# Designing a minibinder against orotate phosphoribosyltransferase

The target was orotate phosphoribosyltransferase from Clostridium botulinum.

Target sequence: MSNINVIDILKESDALLEGHFLLSSGRHSNRYCQCAKLLQCPQKAEKVISVIAEKLKEVDFNIIVGPAMGGVIVSYELARQTNKPGIFAERKEGVMCIRRGFEIKKGDKVIISEDVVTTGKSSLEVAKVIEEMGGEVVGIACIVDRRAEDIKTNYPIYSACKLEIETYEKDNCELCKKNIPFVKPGSREQK

Starting binder sequence: GEEFSEEEREELIEEFELMMAYMAQYYEDLVANNPNGEESEEAIQFRNMFMAFMDAYMEELRALQ

Backbone model:
């Protein structure tokens, strides 16, 4: 396989932006990542997800589960590349669940697919559902692993790339101190 | 508040539109590259997954109203 530069593809797709951003949480950041902009292009999605599929060749698993929304395309494409079933989890009345006639059977070895892992909390929530159904989570696959250095998960993470994204409280932001104006992320704001 | 819920709806709609672009392009390529077109097993399987995803999206959007 050719050498794939995932970060370059993210930037070419405007899925990774650098600057000064106001996040919906009210915090500020130096980078903004929206994998959906990469994933809307099947050819780029295939290329980036192949990096994950290569890492999974040594992993014993038999089904992929992606939480909606961001994990769904990753689940489908990774399933296609690994020749395994891919399904999705979703929230019903705020509770993560597997519906639609999708099944996790006792003894299934499951990869969870995500677009971005930040704290790992959504992945762990899906993992709990899978384990309650009798499955075993053997890893988390994602396009972007942006966990802070001190965040650990109970599962291996197989990522297409790792990103360091600095976030700040609005009252203590280095970019504000440098008088760099912030923008809310969006296609119109970025030109 | 209602302002927070409205931002969530707008973000969900934008994400959905991007995912729709993926699915539309992917489906067109599937149909064009299969001799049975829309009746191929691969096209049927993709369409079933797509419809399940559409239902999940609509349910989540409805919950934010």
């Amino acid at each position: 396989m050719s050498n794939i530069n995932v970060i370059d593809i993210l930037k070419e797709s405007d899925a990774l932006l650098e600057g000064h951003f106001l996040l919906s949480s009210g915090r500020h950041s130096n980078r903004y990542c929206q994998c959906a902009k990469l994933l809307q292009c099947p050819q780029k999605a295939e290329k980036v997800i192949s990096v994950i599929a290569e890492k999974l060749k040594e992993v014993d698993f038999n089904i992929i589960v992606g939480p909606a929304m961001g994990g769904v395309i990753v689940s489908y494409e990774l399933a296609r590349q690994t020749n395994k079933p891919g399904i999705f989890a979703e929230r019903k009345e705020g509770v993560m669940c597997i519906r639609r006639g999708f099944e996790i059977k006792k003894g299934d070895k499951v990869i969870i697919s995500e677009d971005v892992v930040t704290t790992g909390k959504s992945s762990l929530e899906v993992a709990k559902v899978i384990e309650e159904m009798g499955g075993e989570v053997v890893g988390i696959a994602c396009i972007v692993d942006r966990r802070a250095e001190d965040i650990k998960t109970n599962y291996p993470i197989y990522s297409a790339c790792k990103l360091e994204i600095e976030t700040y409280e609005k009252d203590n932001c280095e970019l504000c101190k440098k008088n760099i104006p912030f923008v809310k992320p969006g296609s119109r704001e970025q030109k | 508040g209602e302002e927070f819920s409205e931002e969530e709806r707008e973000e969900l709609i934008e994400e959905f539109e991007l995912m729709m672009a993926y699915m539309a392009q992917y489906y067109e390529d599937l149909v064009a590259n299969n001799p049975n077109g829309e009746e191929s097993e691969e096209a049927i399987q993709f369409r079933n997954m797509f419809m399940a995803f559409m239902d999940a999206y609509m349910e989540e959007l409805r919950a934010l109203q």

None of these binders was made or tested, so every structure and outcome here is a computed prediction.

1. E7D with E59K ranked worse than the starting design, which remained the baseline. Binder Glu7 had formed a salt bridge with target Lys184, and Glu59 another with target Arg99, despite lying near the target's acidic Glu90. Shortening one acid and reversing the other's charge may have disrupted those pairings, but the variant could not be placed reliably on the target.

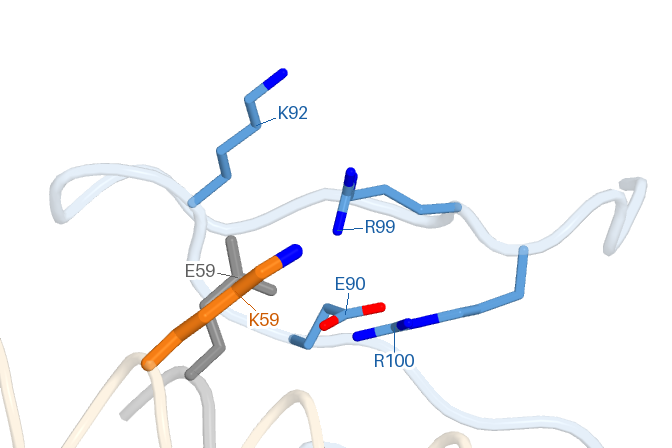
E59K, with the old side chain in gray, the new one in orange, and target Glu90, Lys92, Arg99 and Arg100 in blue. Here and below, any dashes link polar atoms that lie close in one sampled model; the description keeps to bonds found in a majority of the models.

2. F46E and Y57F together brought a predicted loss. On the binder's second helix, Phe46 had rested against target Tyr76, and Tyr57 against target Met69. No dependable complex emerged. Putting a charge into an aromatic contact was a plausible cause, though the lost tyrosine hydroxyl could also have mattered.

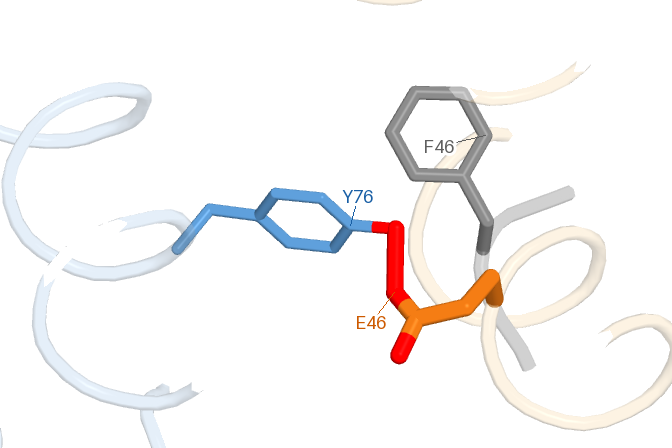
F46E beside target Tyr76.

3. The variant carrying F46L and F53L ranked worse. The binder's Phe46 had met target Tyr76, while its Phe53 had covered target Met69 and Val72. Leucine kept both positions hydrophobic, so ring size or shape may have counted at one or both, but the new contacts were uncertain.

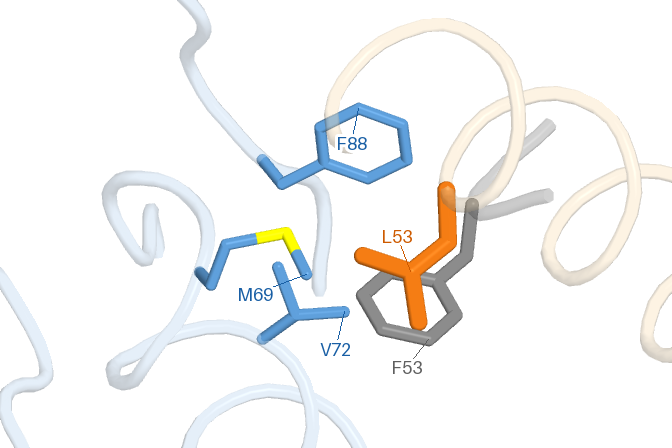
F53L with target Met69, Val72 and Phe88.

4. Combining L18N with E59D gave a predicted loss. Leu18, on the binder's first helix, had lain against target Ala36, Lys37 and Gln40. Asparagine offered less nonpolar surface, and aspartate at binder position 59 had less reach toward target Arg99. Without a trustworthy binding arrangement, either explanation remained tentative.

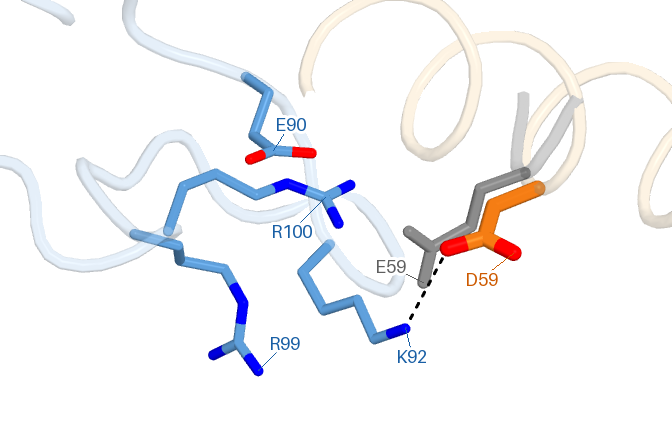
E59D with target Glu90, Lys92, Arg99 and Arg100.

5. L18A plus A52T ranked worse. Alanine removed most of the binder side chain that had touched target Ala36, Lys37 and Gln40. Threonine put a polar, branched residue, less suited to a helix, where binder Ala52 had met target Phe88. Either could have hurt, and the variant's placement was unresolved.

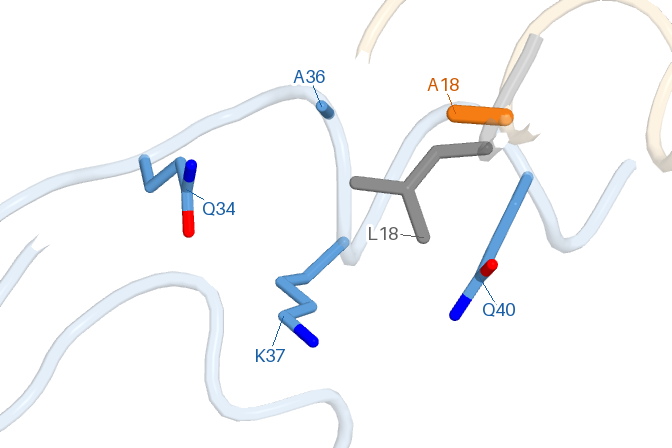
L18A with target Gln34, Ala36, Lys37 and Gln40.

6. E2N left the ranking about the same and was not kept. Neither side chain made a lasting target contact from the binder's opening loop, which probably explained the indifference. Elsewhere, binder Met19 picked up a contact with target Gly70.

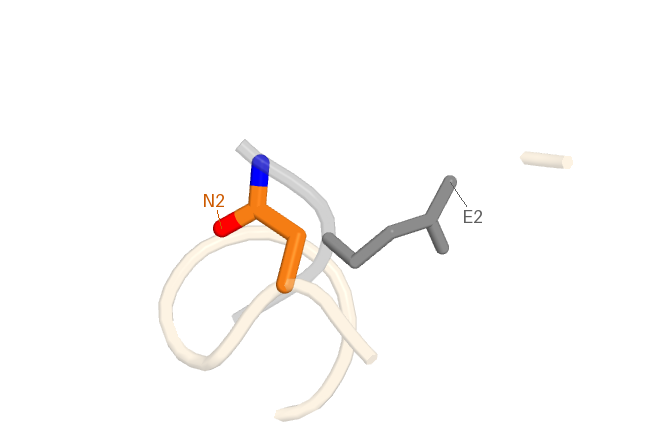
E2N, with the old binder overlaid on the new pose and no target residue near enough to draw.

7. A predicted loss followed E14R and E59Q. Binder Glu14 had only grazed target Gln34 and Lys37, and arginine might have been repelled by that lysine. Glutamine at binder position 59 kept the length but lacked the charge that had paired with target Arg99. The modelled complex was too uncertain to check either idea.

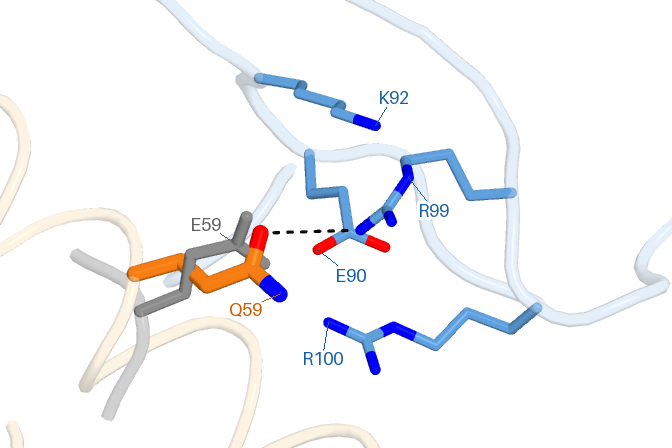
E59Q with target Glu90, Lys92, Arg99 and Arg100.

8. With E15L and E59S, the binder ranked worse, leaving the starting design as the baseline. Its Glu15 and Glu59 had sat near like charges, target Asp115 and Glu90 respectively. Any relief from removing them may have been outweighed by losing the salt bridge to target Arg99, although no reliable structure showed this.

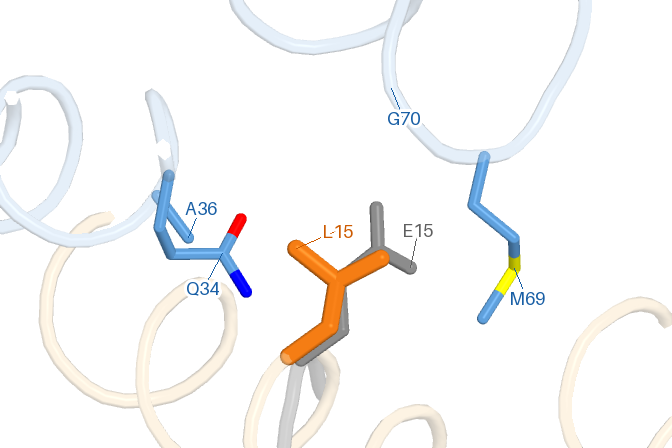
E15L with target Gln34, Ala36, Met69 and Gly70.

9. A52L ranked better and became the baseline. On the binder's second helix, alanine had reached only target Phe88, whereas leucine also touched target Arg100 and Phe102. Binder Met49 gained a contact with that same Phe102. The larger hydrophobic side chain probably filled spare room beside the two rings, and as the sole substitution it earned the credit.

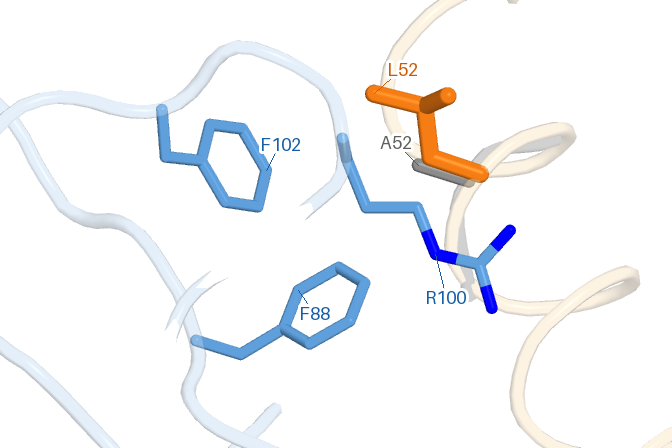
A52L with target Phe88, Arg100 and Phe102.

10. On the new baseline, E2N made no appreciable difference and was dropped. The loop position again had no stable partner. Target Met69 gained a contact with binder Leu12 and lost one with binder Glu60, while binder Phe53 reached target Phe88, showing that contacts could shuffle without moving the ranking.

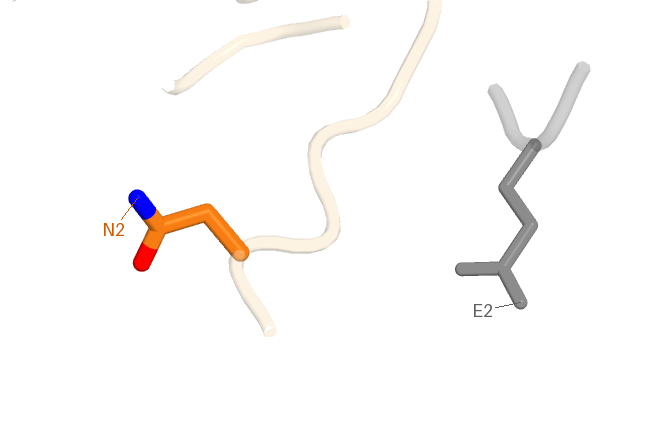
E2N, with the earlier binder superimposed on the new pose and no target residue within drawing range.

11. L18Y and D29Y produced a predicted gain, and both were carried forward. Binder Tyr18 kept leucine's partners, target Ala36, Lys37 and Gln40. Binder Asp29 had skimmed target Gln43, and its replacement found no steady partner. Elsewhere, binder Leu12 met target Met69, and hydrogen bonds appeared from binder Gln25 to the target's Gln40 backbone and from binder Tyr26 to target Arg80. The first helix may have settled more snugly, but neither substitution could be credited alone.

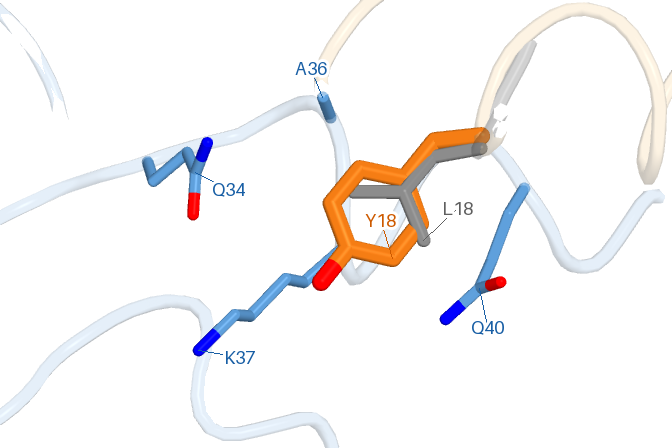
L18Y with target Gln34, Ala36, Lys37 and Gln40.

12. The pair Q25R and Y26H ranked better and entered the baseline. Binder Arg25 preserved glutamine's hydrogen bond to the target's Gln40 backbone and its contact with Pro42. Binder His26 still lay against target Pro42 and Tyr76, but hydrogen-bonded to Tyr76 where tyrosine had bonded to target Arg80. Binder Glu15 also reached target Met69. The smaller polar ring may have suited this spot, though its effect was not isolated.

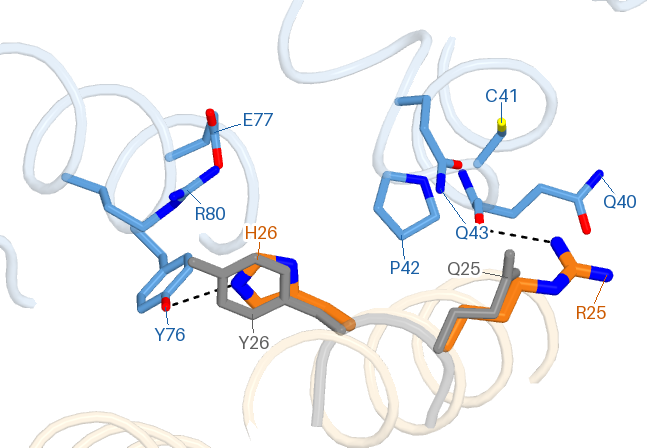
Y26H and Q25R with target residues including Gln40, Pro42, Tyr76 and Arg80.

13. M19E with E59W ranked about level, so the baseline stood. Binder Met19 had touched target Val72 and Ile73, and glutamate kept only Ile73. Binder Trp59 merely brushed target Arg100, giving up salt bridges to Arg99 and Arg100 but escaping repulsion from Glu90. Binder Tyr18 gained target Gln34, and target Met69 traded binder Leu12 and Glu15 for Glu60. These shifts may have cancelled out. Glu59 was evidently dispensable here, a caution against blaming the earlier losses on that position alone.

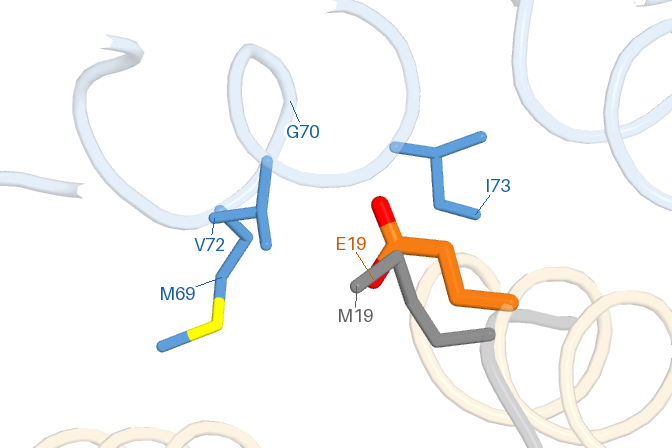
M19E with target Met69, Gly70, Val72 and Ile73.

14. F16M brought neither a predicted gain nor a loss and was set aside. Both side chains leaned on target Met69 from the binder's first helix, suggesting that a flexible hydrophobic group could stand in for the ring. The salt bridge from binder Glu7 to target Lys184 disappeared without evident cost.

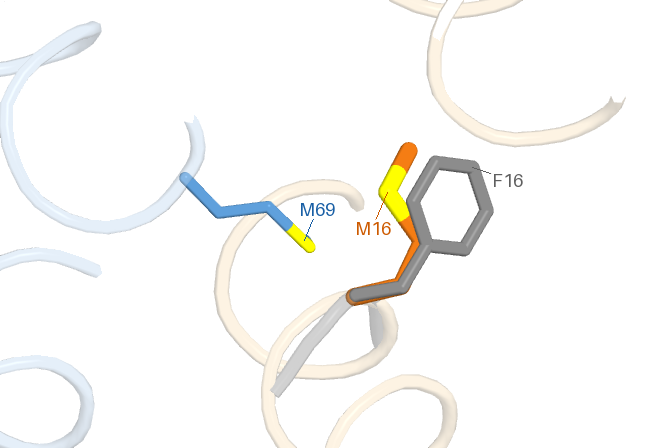
F16M beside target Met69.

15. The ranking held steady with E14F and M49L, and neither was retained. Binder position 14 exchanged a hydrogen bond to target Ser187 for packing against that serine and target Gln34. Binder Leu49 kept methionine's contact with target Tyr76 and added Phe88, while binder Glu15 no longer sat near target Asp115. These seemingly helpful changes did not explain the flat result.

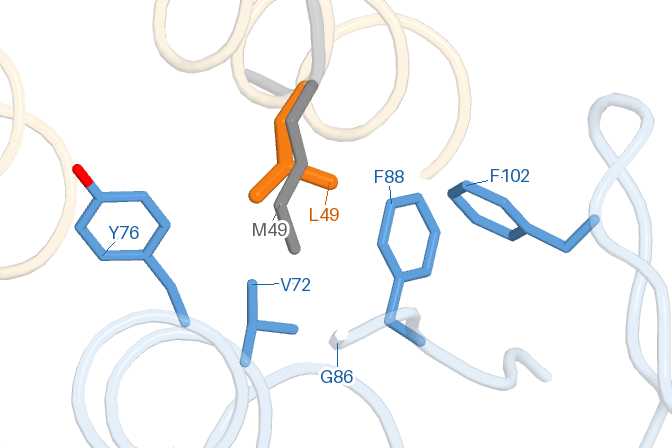
M49L with target residues including Val72, Tyr76, Phe88 and Phe102.

16. E11H and Y18L ranked about the same as the baseline, which stayed in place. Binder Glu11 had lain against target Ser187 and Arg188, whereas histidine made only glancing contact with target Tyr32 and Gln34. Binder Leu18 retained target Ala36, Lys37 and Gln40, and binder Glu15 lost target Met69. Leucine thus appeared to serve about as well as tyrosine, unless the accompanying substitution masked a difference.

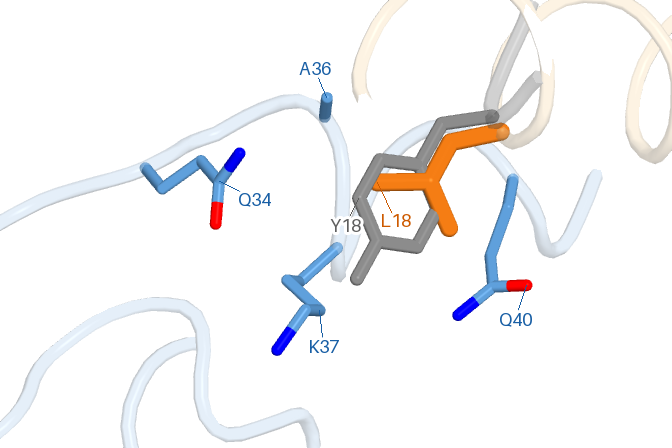
Y18L with target Gln34, Ala36, Lys37 and Gln40.

17. R25M left the ranking essentially unchanged and was not adopted. Methionine stayed against target Pro42 but lost the hydrogen bond to the target's Gln40 backbone. A new hydrogen bond between the backbones of binder Tyr22 and target Gln40 may have compensated.

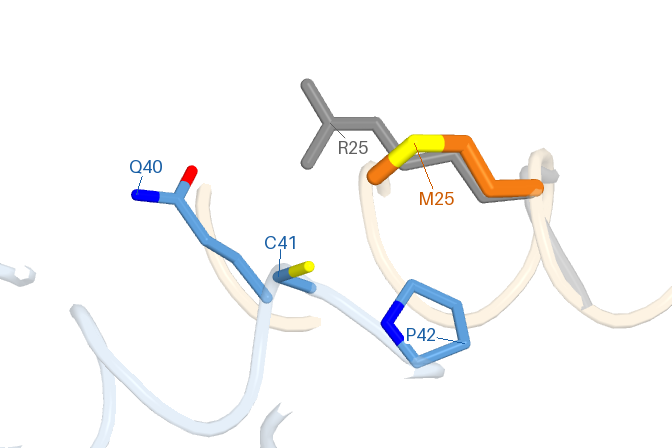
R25M with target Gln40, Cys41 and Pro42.

18. F16Y together with Y22I gave a predicted gain, and both were kept. Binder Tyr16 stayed on target Met69, while binder Ile22 retained target Leu39, Gln40 and Ile73 but released Pro42. The binder shifted, bringing its Phe4 against target Glu93 and Gly94 and its Arg9 into a salt bridge with that glutamate. Binder Glu7 and Tyr18 lost target Lys184 and Lys37 respectively, and binder Glu15 moved clear of target Asp115. The smaller isoleucine may have allowed this repositioning, but the substitutions were not tried separately.

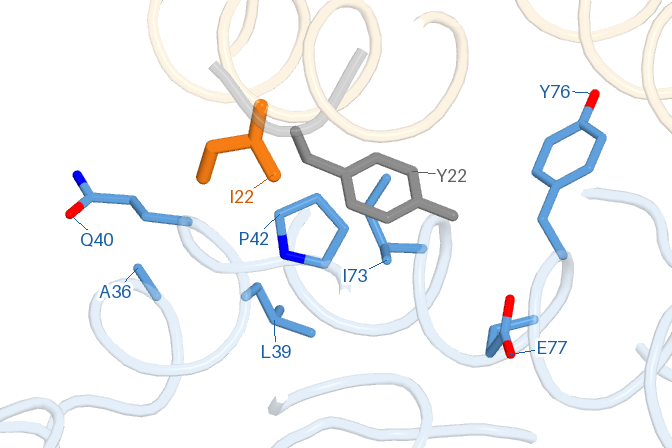
Y22I with target residues including Leu39, Gln40, Pro42 and Ile73.

That last variant was the best overall and ranked far better than the start, with a confidently predicted interface. It carried F16Y, L18Y, Y22I, Q25R, Y26H, D29Y and A52L.

Final binder sequence: GEEFSEEEREELIEEYEYMMAIMARHYEYLVANNPNGEESEEAIQFRNMFMLFMDAYMEELRALQ

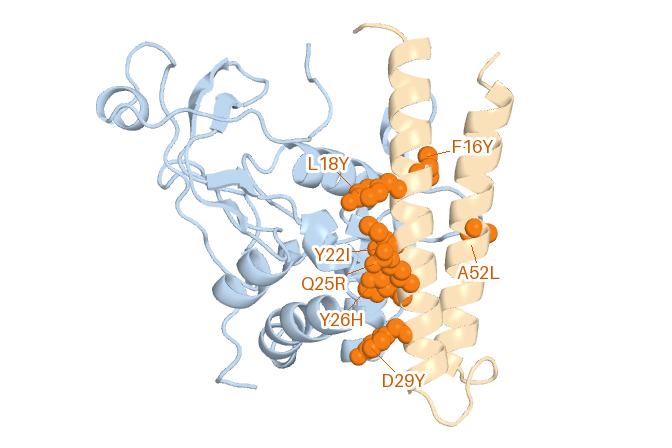
The whole final complex, with the target in pale blue, the binder in pale orange and side chains that differ from the start as orange spheres.

Against this target, the predictions favored a broad hydrophobic face across both binder helices. The clearest preference was for leucine over alanine at binder position 52, against target Phe88, Arg100 and Phe102. Nearby, binder Phe46, Met49 and Phe53 covered a surface that included target Met69, Val72, Tyr76 and Phe88. On the first helix, binder Leu12, Tyr16, Met19, Ile22 and Met23 gathered around target Met69 and Ile73. Binder position 18 appeared to suit a sizeable side chain, leucine or tyrosine, beside target Ala36 and Gln40.

Polar contacts surrounded that face in the favored design. Binder Arg25 and His26 hydrogen-bonded to the target backbone at Gln40 and Leu39, although methionine had been tolerated at position 25, and binder Tyr29 now bonded to target Glu46. Salt bridges joined binder Arg9 to target Glu93, binder Glu42 to target Arg80, and binder Asp55 and Glu59 to the target's basic patch of Lys92, Arg99 and Arg100.

The predictions disfavored variants that put alanine or asparagine at binder position 18 or removed the rings at 46 and 53. Replacing Glu59 usually accompanied a loss too, with the tryptophan variant as the exception. Each of those losses involved paired substitutions, so they marked changes to approach cautiously without establishing any one residue as essential.